The target is the cyclic-phosphate processing receiver domain-containing protein from Bacillales.

Target sequence: MSLNVFLDDARPCPAGFTAARNFAECILLLEEFEVNVLSLDHDLGENKTGYDVAQWLVNHTRWPNEVFLHSSSLASRDKMYQLLVRHAPGHVTVHPGPIS

Starting nanobody, numbered sequentially along the chain rather than by an antibody scheme: DVQLQASGGGSVQAGGSLRLSCVASQNLSLYYVLGWYRQVPGSQRERVALIYNDVTEYAGSVEGRFTISRDNAKNSIYLQMNNLKPEDSAVYYCRARGDREYWGQGTQVTVSS

The predicted pose of the binder on its target:
């Protein structure tokens, strides 16, 4: 069974997703569960951001099958996208924008 | 610090059932992944079941036979083990993972054929 994770400090979580409200919670879910889809916001209302999650993925072997980026900031999305797409394993799909 | 106390182990014949309990010293309803692991001598401890909020995950070897559940009012998690097999014999440990990892003392489960 795979988990879909929506990292966002404030927005309602989409149907079929489990919310992670901060960096630590997102990392906990990535470490403990098999994650299918991960959708990242950048700004999390704390010192850590979605970019820090992207960096964590680059440094670990626990990639989801798909990554989406739902930050409203084009610059933040592009920064996360470029990091992820450069380092993602071949089976992982990295999308430059949000789900649907 | 979180203290975990596991209980409910015992001996049972194959096809039987047992229910394990794990009581935490404090509320773990938020930001903790709770779970059951098991270990036989000479092997690594293996994950059996996890729960986070309403999300559960099971090892393939126990799926459909074991059920993890929680009672937040009692600071407890449970493992209902049905249709037990000799290969389920192990020491079972409960675990709570948040910022840190906490383990209970083991409880022995022995399934005879």

None of these binders has been made or tested, so all structures and binding effects are computed rather than measured.

Problem: Does Y52Q/R95S make this nanobody a weaker binder of the target?

Solution: Yes, it is predicted to be far weaker. In the starting design, our first baseline, Y52 in CDR2 hydrogen-bonds to the target's E25 and rests against its L29 and F33, while R95 in CDR3 forms a salt bridge with target E32. The mutant cannot be placed reliably on the target. Losing an aromatic ring and a positive charge together plausibly removes too much support, though their shares cannot be separated.

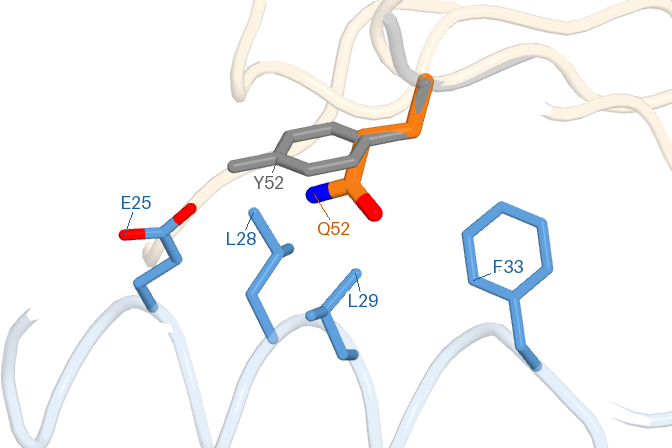
Y52Q overlaid on the baseline pose near target E25, L29 and F33, with the old side chain gray, the new one orange and target residues blue. The close-ups each come from a single predicted structure, whose polar contacts are dashed; the description keeps to bonds found in a majority of the models.

Problem: Would you keep the Y31I/E57I mutant or drop it?

Solution: Either way; predicted binding hardly shifts, and the baseline stays. In CDR1, isoleucine at 31 lies against target E25 as tyrosine does. In CDR2, replacing E57 removes a negative charge close to target E34 and adds contact with target M1, but gives up a hydrogen bond to the backbone of E34. These gains and losses may cancel.

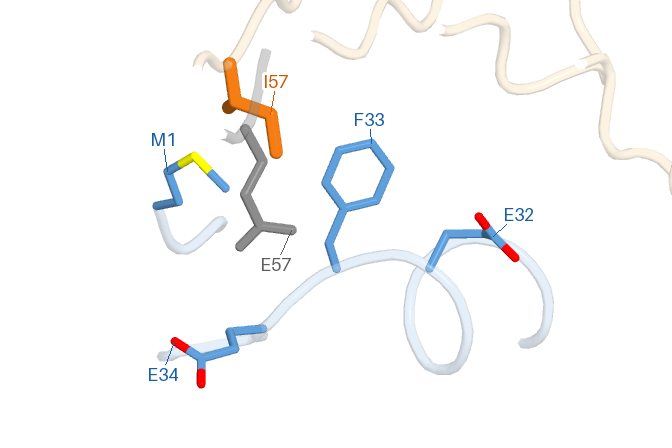
E57I beside target M1, F33 and E34.

Problem: Does L50I/E57Q leave binding unchanged?

Solution: No, predicted binding goes up, and this CDR2 double mutant becomes the baseline. I50 touches target F33, as leucine does. Q57 retains the hydrogen bond to the backbone of target E34 and adds one to the backbone of target M1, while framework R47 gains one to the backbone of target E32. Glutamine plausibly suits this spot because it can hydrogen-bond without repelling a nearby acid, although either mutation could contribute.

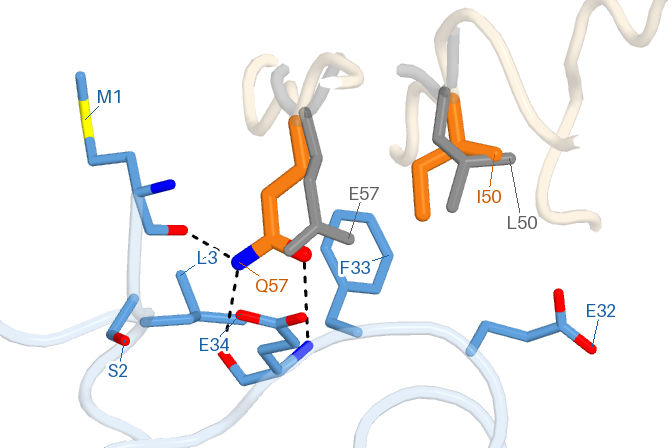
L50I and E57Q with target M1, E32, F33 and E34.

Problem: Does Y31L/I50L weaken the nanobody's hold on the target?

Solution: Yes, the modelled binding is weaker. In the baseline, Y31 hydrogen-bonds to target N22 and leans on target E25, whereas L31 finds no lasting partner. Returning position 50 to leucine preserves its contact with target F33. The lost CDR1 contacts are the visible cost, but a poorer fit of leucine at 50 is also possible.

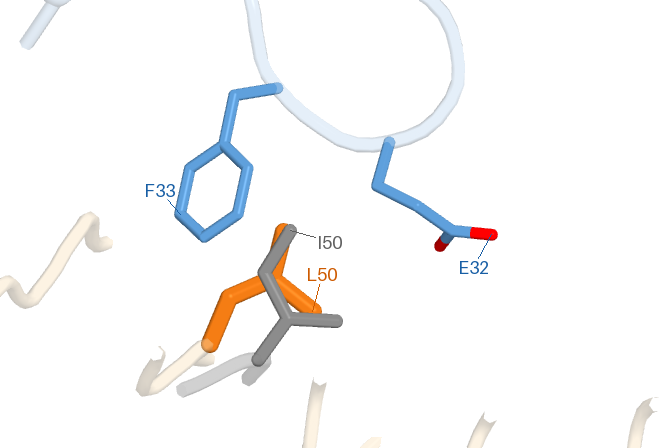
I50L next to target E32 and F33.

Problem: Would you keep or drop I50V/G98D?

Solution: Drop it; binding is predicted to suffer. The smaller V50 still reaches target F33, but binder V33 loses that residue, and binder Y31 and Q57 no longer pack against target E25 and M1, respectively. In CDR3, G98 only grazes target L28, and D98 makes no steady contact. A looser fit or an extra negative charge near this acidic surface could be responsible.

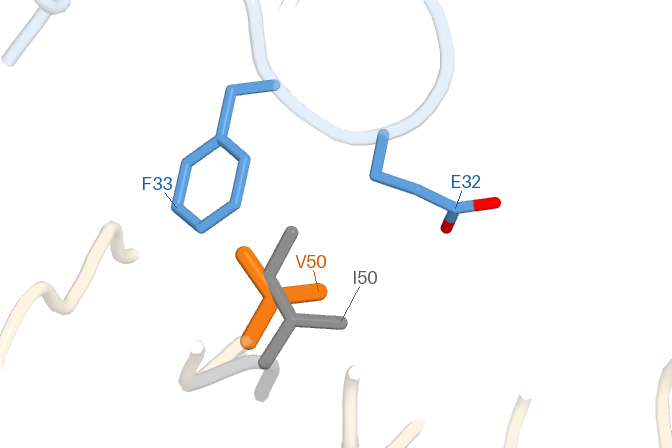
I50V next to target E32 and F33.

Problem: Is binding the same after R95M/R97N?

Solution: No, computed binding falls sharply. Both CDR3 arginines form salt bridges with target E32, and R97 forms another with target E31. M95 scarcely reaches E32, while N97 hydrogen-bonds to it and stays against target L28. The binder's Y37 and R47 pick up a hydrogen bond and a salt bridge to E32, yet these apparently cannot replace the positive charges in CDR3.

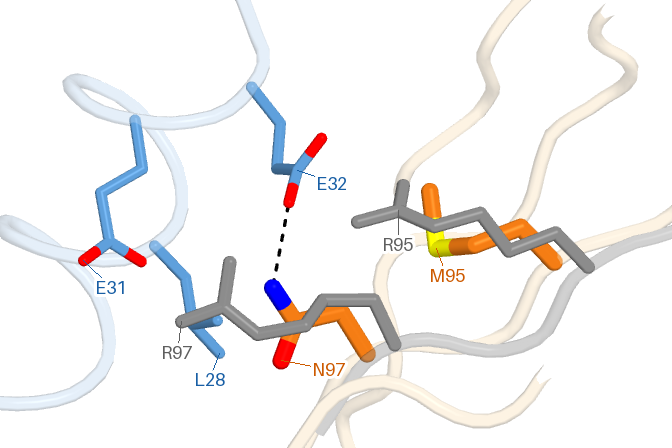
R95M and R97N facing target L28, E31 and E32.

Problem: Does R97H alone make the nanobody a weaker binder?

Solution: Yes, it is predicted to be weaker. Histidine keeps the contact with target L28 and hydrogen-bonds to target E32, but the salt bridges from this position to E31 and E32 disappear. Binder Q57 also stops packing against target M1. Histidine is shorter than arginine and mostly neutral, so this single mutation suggests that reach and charge matter at 97.

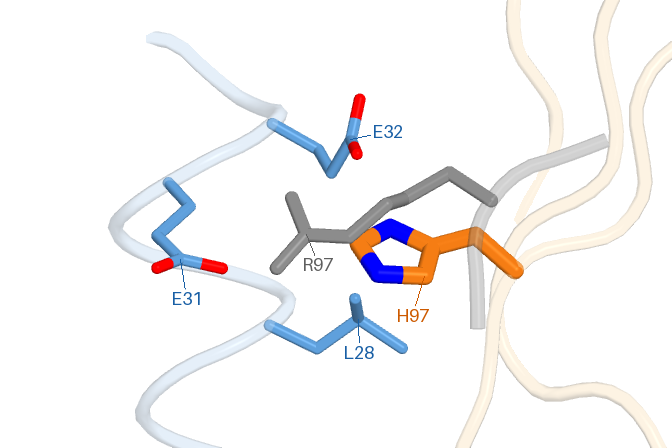
R97H facing target L28, E31 and E32.

Problem: Is V55P/Q57E a mutant to keep or to drop?

Solution: Either way; expected binding is about the same, so the baseline stands. Proline at 55 in CDR2 sits against target L3 and T18, as valine does. E57 keeps the hydrogen bond to the backbone of target E34, but loses the one to target M1 and puts a like charge near E34 again. Both mutations may be nearly neutral, or one may offset the other.

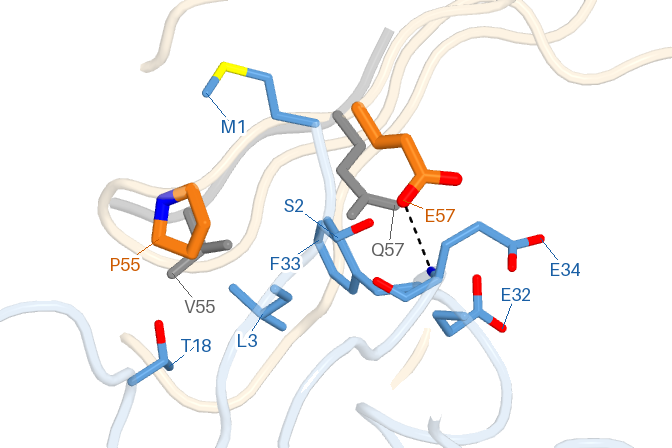
V55P and Q57E with target M1, L3, T18, F33 and E34.

Problem: Does Y31K leave binding unchanged?

Solution: Yes, it is essentially unchanged in the prediction, and the mutation is not adopted. K31 forms a salt bridge with target E25, but tyrosine's hydrogen bond to target N22 goes. Binder Y52 also loses both its hydrogen bond and its packing with E25. The new charge pair seems only to pay for the contacts given up.

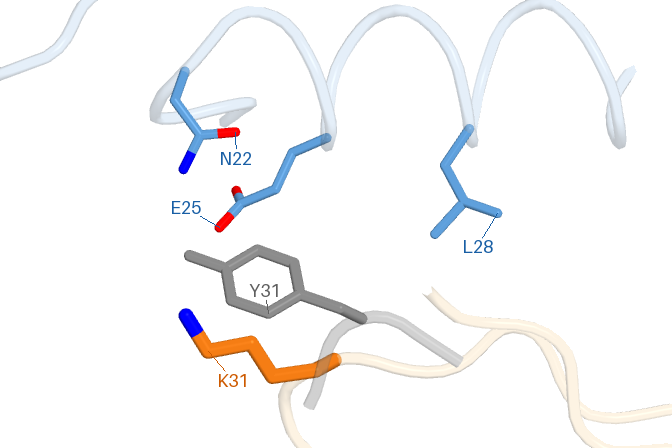
Y31K near target N22, E25 and L28.

Problem: Does Y32L/V55T weaken binding to the target?

Solution: Yes, the computed binding is weaker. In CDR1, L32 settles against target L28, which Y32 only brushes. T55 keeps contact with target L3 and hydrogen-bonds to target T18. Both look reasonable locally, but binder Y31 and Y52 lose their packing against target E25, and binder R97 loses its packing against target E32. These indirect losses may outweigh the new contacts.

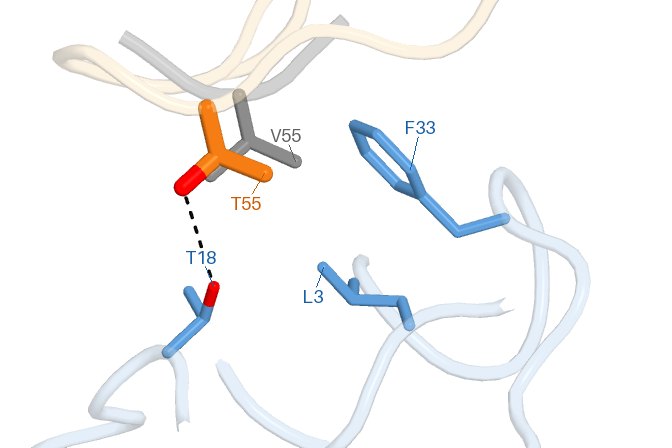
V55T beside target L3, T18 and F33.

Problem: Would you keep the V55P/G98K mutant or drop it?

Solution: Keep it; predicted binding improves, making it the new baseline. P55 covers target L3 and T18 like valine, and K98 merely skims target L28, like glycine. Binder Y52 trades its contacts with target E25 for one with T18. The contacts do not explain the gain. Proline may stiffen CDR2, and lysine may be drawn toward the acidic surface from a distance, but neither is tested alone.

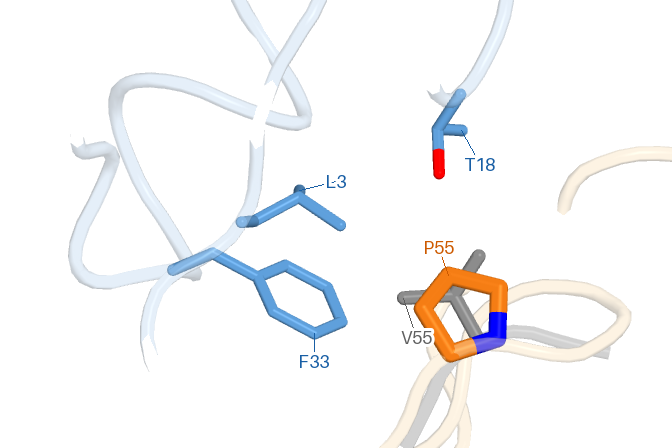
V55P beside target L3, T18 and F33.

Problem: Does binding stay the same with V33N/T56I?

Solution: No, it is predicted to drop steeply. The binder's V33, in CDR1, nestles among target L28, E32 and F33, whereas T56 in CDR2 has only glancing contact with target M1 and F33. No dependable binding pose emerges for the mutant. A polar amide in valine's largely hydrophobic seat is the likelier cause, though T56I cannot be cleared.

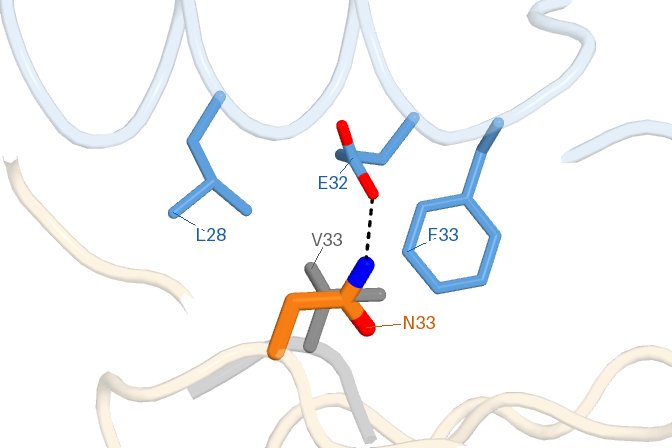
Binder mutation V33N among target L28, E32 and F33.

Problem: Does Y52F/R97I make this a weaker binder?

Solution: Yes, much weaker by prediction. F52 preserves tyrosine's contacts with target T18, L29 and F33 and adds one with target E25. I97 still lies against target L28 and E32, but cannot form salt bridges with E31 and E32. Since the packing survives, the missing charge is the natural suspect, in line with R97H, although the missing hydroxyl at 52 may also count.

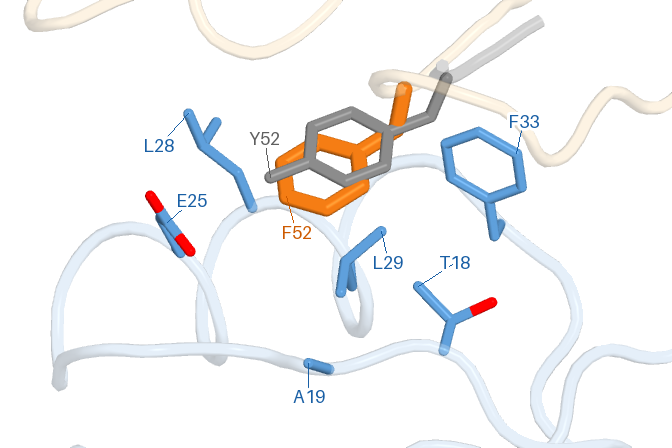
Y52F among target T18, E25, L29 and F33.

Problem: Should I51W be kept or dropped?

Solution: Drop it; modelled binding suffers badly. Either side chain at this CDR2 position hardly meets target F33, and the only contact lost is the packing of binder Q57 against target M1. That does little to explain so large an effect. A bulky tryptophan may disturb the nanobody's own structure between I50 and Y52, which both touch the target.

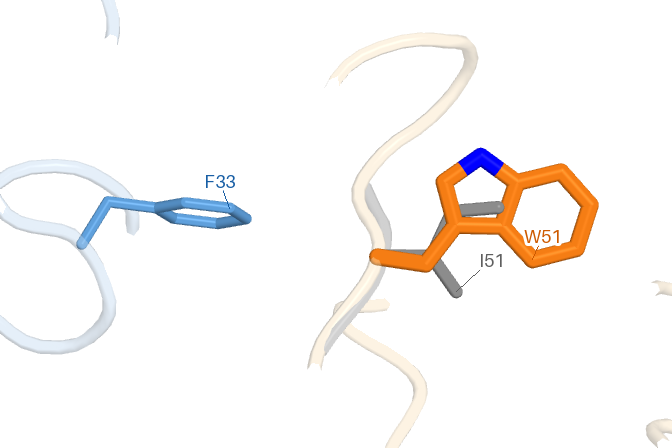
I51W near target F33.

Problem: On the present baseline, does Y31K leave binding unchanged?

Solution: No, predicted binding rises, and the mutant becomes the baseline. Here Y31 only brushes target E25 and L28, while K31 lies along E25 and forms a salt bridge with it. Unlike in the earlier attempt, Y31 has no hydrogen bond to target N22 to surrender, and binder Y52 has already let go of E25. The same salt bridge thus seems to come at less cost, showing how a mutation's value can depend on its background.

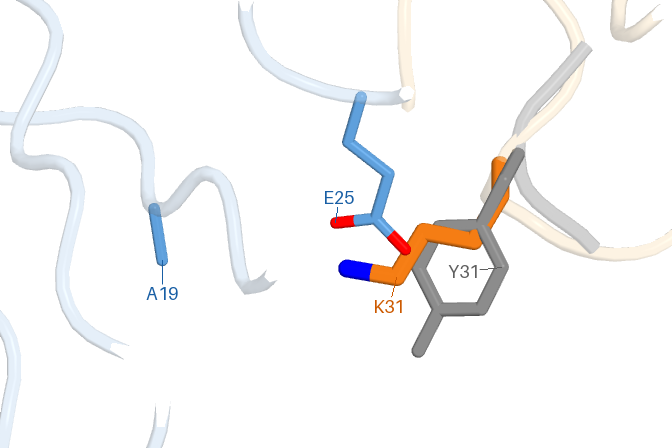
Y31K near target A19 and E25.

Problem: Does K31Y/Q57W loosen the nanobody's hold on the target?

Solution: Yes, the expected binding is far weaker. Y31 touches target E25 but lacks the salt bridge. W57 keeps contact with target F33 while losing glutamine's hydrogen bonds to the backbone of target M1 and E34. Undoing Y31K presumably accounts for part of the decline, and its size suggests that tryptophan adds a cost of its own.

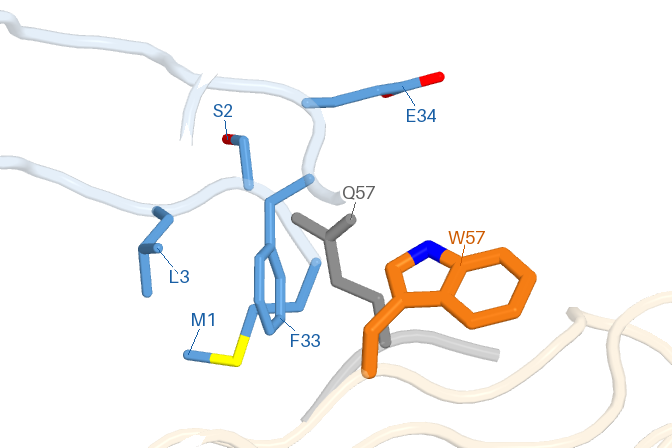
Q57W beside target M1, F33 and E34.

Problem: Would you keep Y52L or drop it?

Solution: Drop it; computed binding gets worse. Y52 spans target T18, L29 and F33, whereas leucine reaches only F33. Being hydrophobic is apparently not enough here, and the breadth of an aromatic ring probably helps to cover the patch.

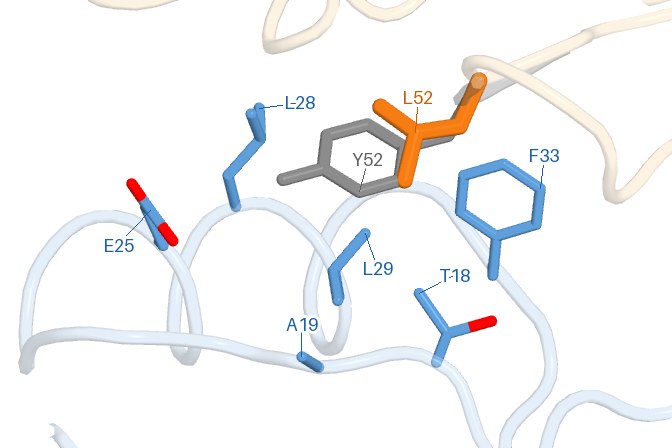
Y52L among target T18, L29 and F33.

The best design carries Y31K/L50I/V55P/E57Q/G98K and is predicted to bind far better than the start, with a confidently modelled interface.

Its sequence is: DVQLQASGGGSVQAGGSLRLSCVASQNLSLKYVLGWYRQVPGSQRERVAIIYNDPTQYAGSVEGRFTISRDNAKNSIYLQMNNLKPEDSAVYYCRARKDREYWGQGTQVTVSS

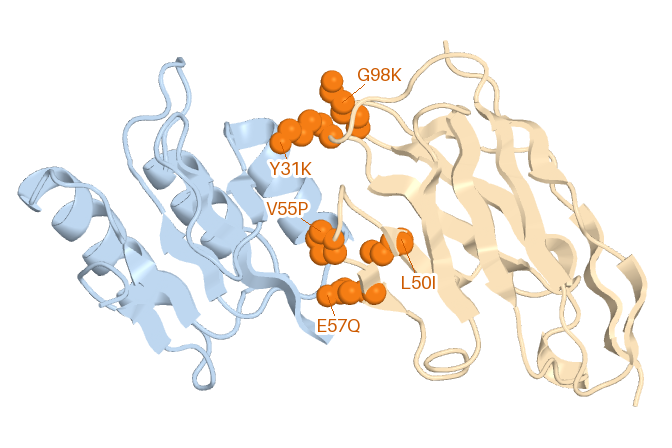
The whole final complex, with the target pale blue, the binder pale orange and side chains that differ from the start as orange spheres.

The predictions favor a binder that meets the target's helical glutamates with long, positive side chains: R95 and R97 for target E32, R97 also for target E31, and K31 for target E25 when it displaces no other contacts. Around target F33 they favor compact hydrophobic residues, V33 and I50, and an aromatic ring at 52 that also covers target T18 and L29. At binder position 57, neutral glutamine suits the backbone of target M1 and E34, and framework R47 adds a hydrogen bond to the backbone of target E32. Binder P55, against target L3, and K98 are favored as a pair.

The clearest things to avoid in the binder are removing the charge at 97, trading the ring at 52 for leucine, and putting tryptophan at 51. With less certainty, because each comes with another mutation, the predictions also disfavor losing the arginine at 95, a polar residue at 33 or 55, tryptophan at 57 and an acid at 98.